# Mutating a minibinder against a bacterial DUF4254 protein

The target was a bacterial DUF4254 domain-containing protein.

Target sequence: MEPGNCLRITTLASGWRDKDSVLLHACFQLLGDFLAQELDESQPDADSSHRAAHAELRELHQWWMAKRGAEVPNEADYAVENAKLKRLIDLRWAMWT

Starting binder: GPSRAEAFRLFQEESPDFKKEVKAIADALRAGPGSRYSPRWVEFLQERAERKFERFLRRLAAQ

Here is the predicted structure of the unmutated complex.
Amino acid sequence: MEPGNCLRITTLASGWRDKDSVLLHACFQLLGDFLAQELDESQPDADSSHRAAHAELRELHQWWMAKRGAEVPNEADYAVENAKLKRLIDLRWAMWT
Amino acid sequence: GPSRAEAFRLFQEESPDFKKEVKAIADALRAGPGSRYSPRWVEFLQERAERKFERFLRRLAAQ
Repeated sequence: MEPGNCLRITTLASGWRDKDSVLLHACFQLLGDFLAQELDESQPDADSSHRAAHAELRELHQWWMAKRGAEVPNEADYAVENAKLKRLIDLRWAMWT
Repeated sequence: GPSRAEAFRLFQEESPDFKKEVKAIADALRAGPGSRYSPRWVEFLQERAERKFERFLRRLAAQ
């Protein structure tokens, strides 16, 4: 098993990347890792708010999977990216199992 | 050292983000009012790209 504290960003090609891009990709990579590696465990006793938060996290990840690798963001795109990052932060309380 | 034009090409090869940004700026200027990028946002992208390139030039000079 790999250490849980190692992050590999798989959605950025090699080469120099600006840190605003790295921040976005790192946060969503961690979300993807959580969903794939930790949330595969059954949680039959989790309360409804915890399960609802996990469903929202899956929706955020689906948005990311459709979005990543897209064009250079315009102003509206950048605002949506920021809103999704803020939502991920608001849901971090549920990113454990 | 490389000419400014060659350094510009080299940085586009080193930085996929810079390369995409330069292309987006050029396409926006060519498209004019039909562009998905507002004039204000194009100015922002241009300033950001210029600062990144000047930083790259300073890195080259430090080698």

All structures and binding effects described here are model predictions, and experiments might show something different.

## 1. Y37A/L45Y

Y37A/L45Y was predicted to bind far worse than the starting binder, which served as the reference. Binder loop residue Y37 had hydrogen-bonded to the backbone of target V72 and rested against V72 and N74, while binder L45 reached V72 from helix 3. The variant could not be placed reliably. Losing the ring at 37, crowding from a tyrosine at 45, or both may have been responsible.

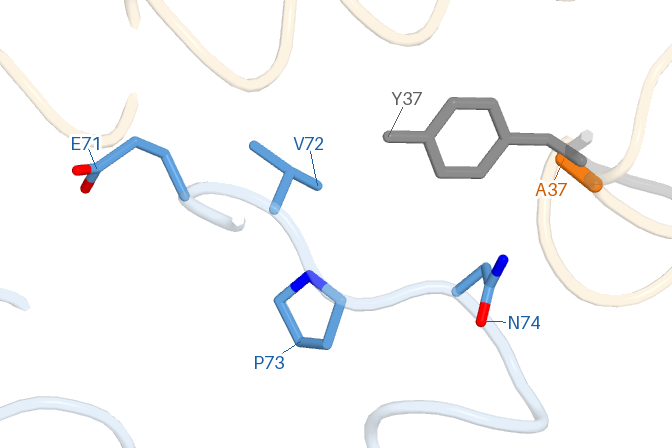
Binder Y37A beside target E71 to N74, with the old side chain gray, the new one orange and target residues blue. Each close-up shows one of several predicted models, with close polar atoms joined by dashes; the text goes by what most predictions agree on, which may be fewer bonds.

## 2. W41A

Computed binding went down sharply with W41A. In binder helix 3, W41 had hydrogen-bonded to the backbone of target P73 and lain against target N74, E75 and Y78. Alanine offers neither the broad indole surface nor its NH donor, which probably explains why no dependable complex emerged.

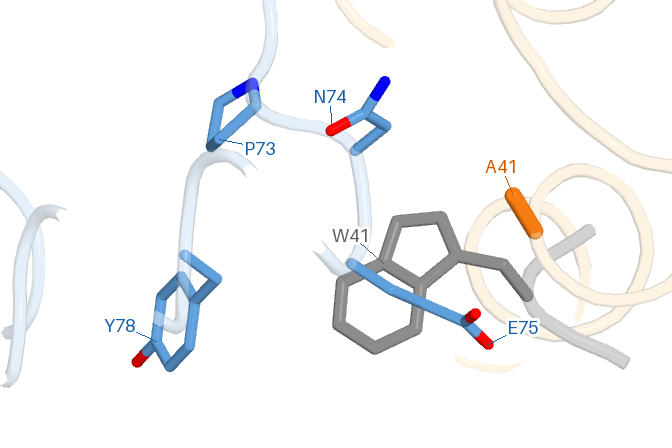
Binder W41A with target P73, N74, E75 and Y78.

## 3. E14R/R36H/K52N

E14R/R36H/K52N left predicted binding about the same and was not kept. Binder position 14, in helix 1, retained its backbone hydrogen bond with target W16. In the binder loop, H36 lost arginine's salt bridges to target E71 and D77 and its bond to the V72 backbone, but stayed against N74. In helix 3, binder N52 replaced a salt bridge to target D18 with a hydrogen bond.

Elsewhere, binder P16 left target G15, while binder F11, F56 and R59 gained contact with target W16, possibly offsetting the losses.

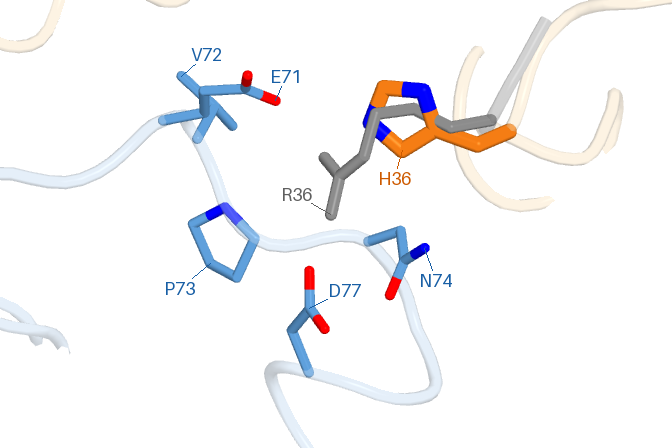
Binder R36H with target E71, V72, N74 and D77.

## 4. R36L

R36L was expected to reduce affinity. Leucine cannot reproduce the salt bridges from this loop position to target E71 and D77, and its binding mode was uncertain. Since histidine had been tolerated without those bridges, albeit alongside other mutations, the trouble may have been a purely nonpolar side chain in polar surroundings.

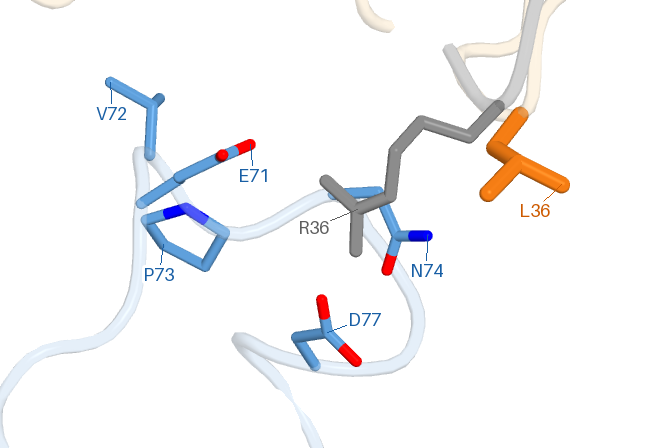
Binder R36L with target E71, V72, N74 and D77.

## 5. D17E/A24L/L45F

D17E/A24L/L45F was predicted to impair binding severely. In binder helix 2, D17 had formed a salt bridge with target R17 and a hydrogen bond to the backbone of target D18. Binder A24 and L45 had both touched target V72. Every replacement was larger, suggesting crowding, but there was no reliable structure to check and no single mutation could be blamed.

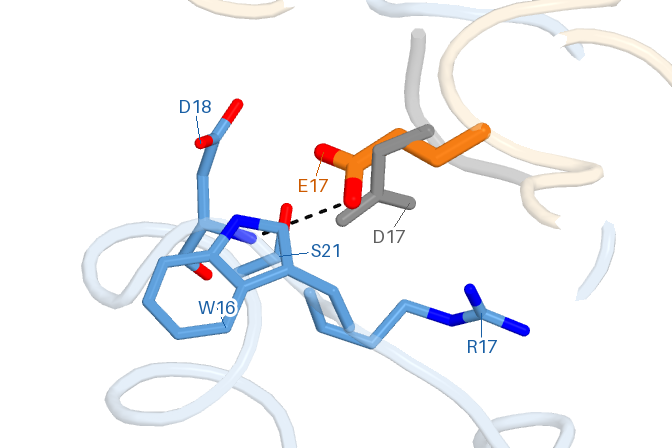
Binder D17E with target W16, R17, D18 and S21.

## 6. S15E/R36K

With S15E/R36K, computed binding went down. Both binder positions lie in loops, where S15 had touched target W16 and R36 had engaged target E71, V72, N74 and D77. The new contacts were unresolved. Lysine preserves charge but not arginine's hydrogen-bonding geometry, though glutamate might equally have fitted poorly beside target W16.

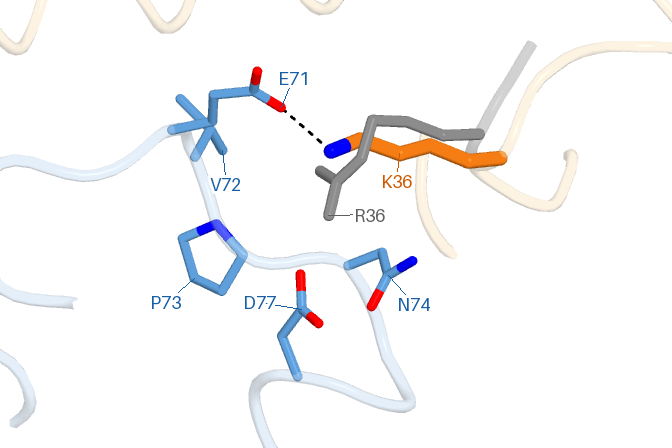
Binder R36K with target E71, V72, N74 and D77.

## 7. P16L

P16L made little difference to computed binding, and the reference stayed. At the start of binder helix 2, proline had touched target G15 and R17, whereas leucine touched only R17. Neither the proline ring nor the G15 contact appeared essential.

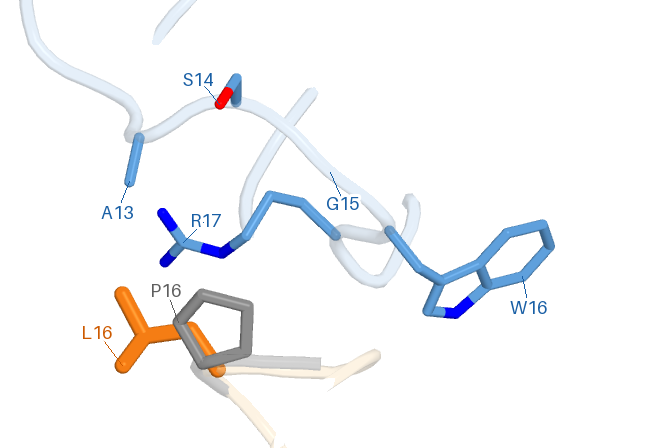
Binder P16L with target A13 to R17.

## 8. L10M/F11L/R55A

L10M/F11L/R55A was expected to enhance affinity and became the reference. In binder helix 1, L11 settled against target W16, which phenylalanine had not consistently reached. Binder positions 10 and 55, the latter in helix 3, had no lasting target contact before or after. The new hydrophobic contact was a plausible cause, but the mutations were never separated.

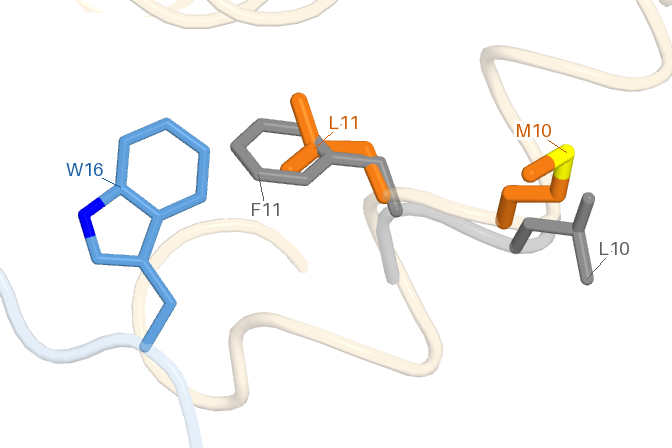
Binder F11L and L10M with target W16.

## 9. F56W

The F56W variant was predicted to bind worse. In binder helix 3, F56 had only grazed target W16, and tryptophan made no persistent target contact. So small a contact change did not clearly explain the result.

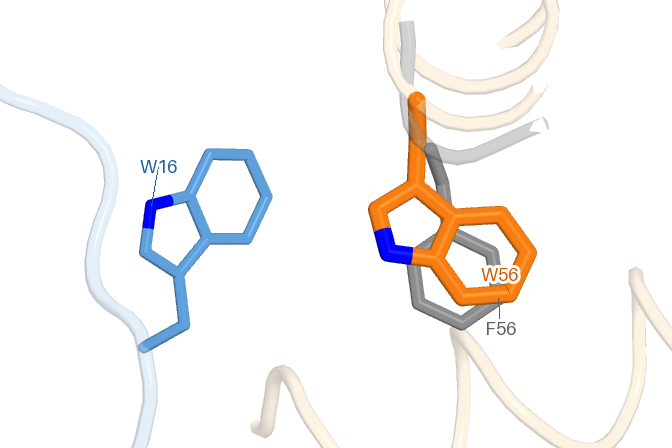
Binder F56W with target W16.

## 10. D17R/R48W

A large drop in computed binding followed D17R/R48W. Binder D17 had paired with target R17, and binder R48, in helix 3, with target D20. The mutations removed both complementary charges, and no trustworthy arrangement was found. Repulsion between the new arginine and target R17 may have added to the loss.

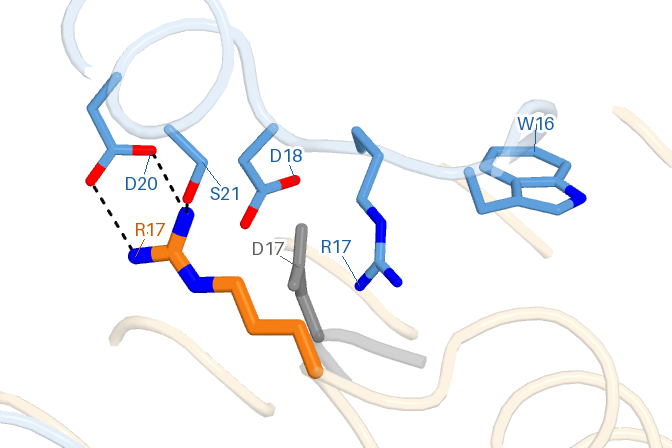
Binder D17R with target R17, D18 and D20.

## 11. K20A

K20A was predicted to improve binding and was carried into the reference. The lysine in binder helix 2 had hydrogen-bonded to the backbone of target A70, whereas alanine merely brushed target V72. Perhaps that bond had not repaid the cost of immobilizing and desolvating a long, charged side chain.

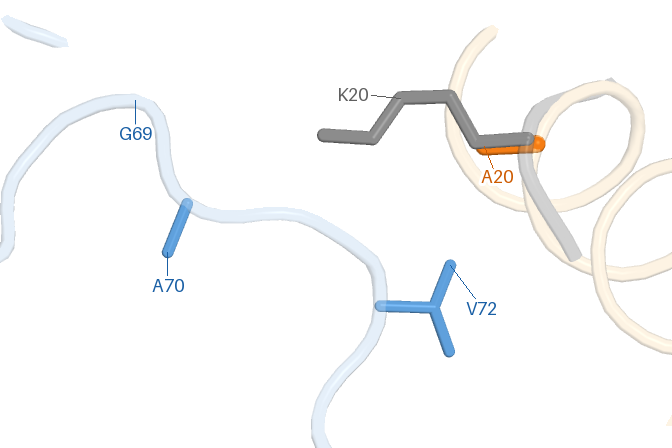
Binder K20A with target G69, A70 and V72.

## 12. R36S

R36S was predicted to impair binding. The binder loop kept its backbone hydrogen bond to target N74 but lost its packing there, along with the salt bridge to target D77 and the bond to the V72 backbone. Binder A20 gained contact with target E71, apparently too little to compensate. Although polar, serine may have been too short to cover N74 as arginine and histidine had.

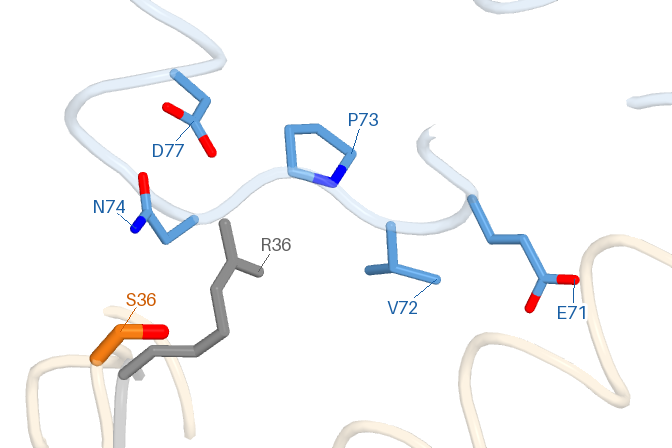
Binder R36S with target E71, V72, N74 and D77.

## 13. S15D/W41A

S15D/W41A was expected to reduce affinity greatly. In the reference, binder S15 touched target W16 and hydrogen-bonded to its backbone, while binder W41 engaged target P73 to E75 and Y78. The variant's placement was unreliable. W41A alone had caused a large predicted loss, so the effect of S15D could not be judged.

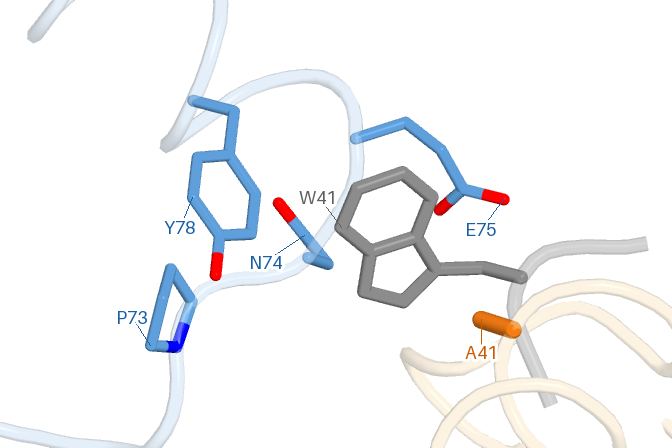
Binder W41A with target P73, N74, E75 and Y78.

## 14. A49V/F56Y

Computed binding went up with A49V/F56Y, which became the reference. Neither position in binder helix 3 contacted the target consistently, before or after. Elsewhere, binder E21 came against target V72 but also near the like-charged target D18. The contacts gave no clear explanation, though an adjustment between the binder's helices was possible.

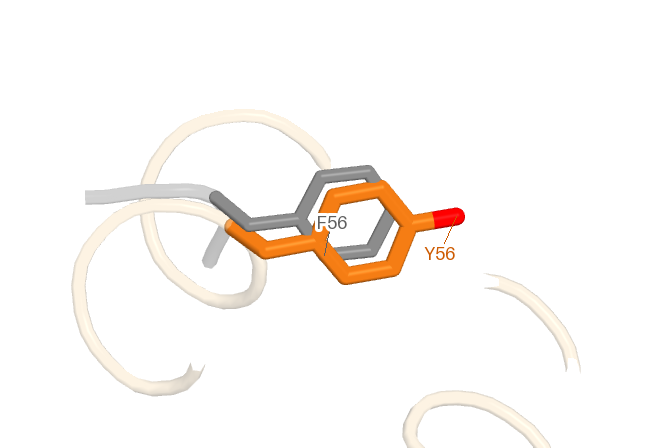
Binder F56Y, with no target residue near enough to draw.

## 15. D17Q/R40N

D17Q/R40N was predicted to bind much worse. Binder Q17 still touched target D18 and gained a hydrogen bond to target S21, but lost the salt bridge to target R17 and the bond to the D18 backbone. Binder E14 and S15 also released target W16. In binder helix 3, R40N removed only a marginal contact with target E75, making D17Q the likelier, though unproven, cause.

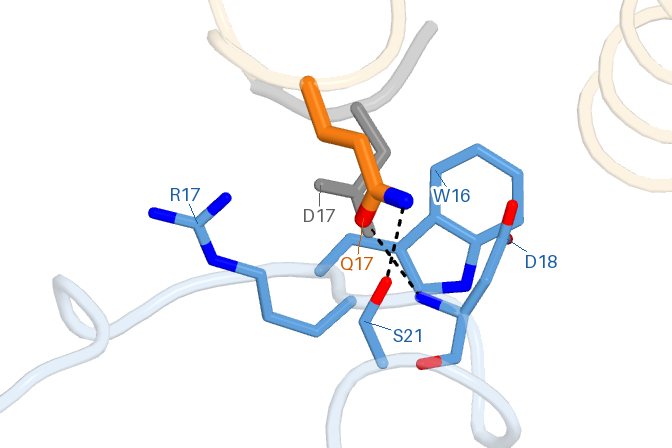
Binder D17Q with target W16, R17, D18 and S21.

## 16. A24V/Y37V

For A24V/Y37V, computed binding fell steeply. In binder helix 2, V24 maintained contact with target V72, but binder V37 lost tyrosine's hydrogen bond and packing. Neighboring binder R36 also lost its hold on target V72 and N74, suggesting that the tyrosine had helped position the loop.

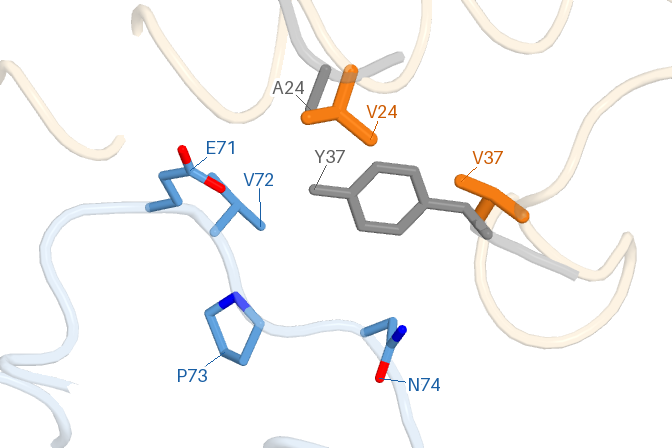
Binder Y37V and A24V with target E71 to N74.

## The resulting design

The best design was variant 14, carrying L10M/F11L/K20A/A49V/R55A/F56Y. It was predicted to bind far better than the start, with a confidently modelled interface.

Final binder: GPSRAEAFRMLQEESPDFKAEVKAIADALRAGPGSRYSPRWVEFLQERVERKFEAYLRRLAAQ

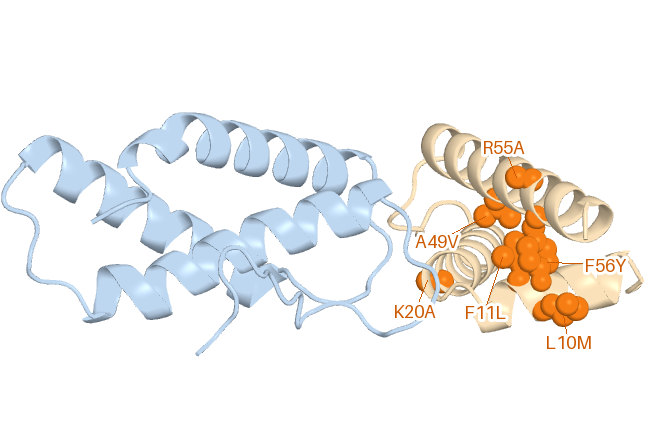
The final complex, with the target pale blue, the binder pale orange and side chains that differ from the start as orange spheres.

## What this target wants from a binder

Along target E71 to Y78, the predictions favored aromatic side chains that also donate hydrogen bonds to the backbone: binder W41 and, on evidence from combined mutations, Y37. Binder position 36 favored arginine, which reached target E71 and D77, although histidine was tolerated in one combination. Binder A24 and L45 supplied nonpolar contact with target V72.

Along target W16 to D20, the favored pattern was complementary charge, with binder D17 facing target R17, and binder R48 and K52 facing the acidic patch of target D18 and D20. Binder E14 and S15 held the backbone of target W16.

Predicted gains came from alanine at binder position 20 and from grouped mutations at or beyond the interface's edge. The predictions argued against alanine at 41, leucine or serine at 36, and tryptophan at 56. They also disfavored combinations that replaced binder D17, Y37 or S15, or enlarged positions 24 and 45.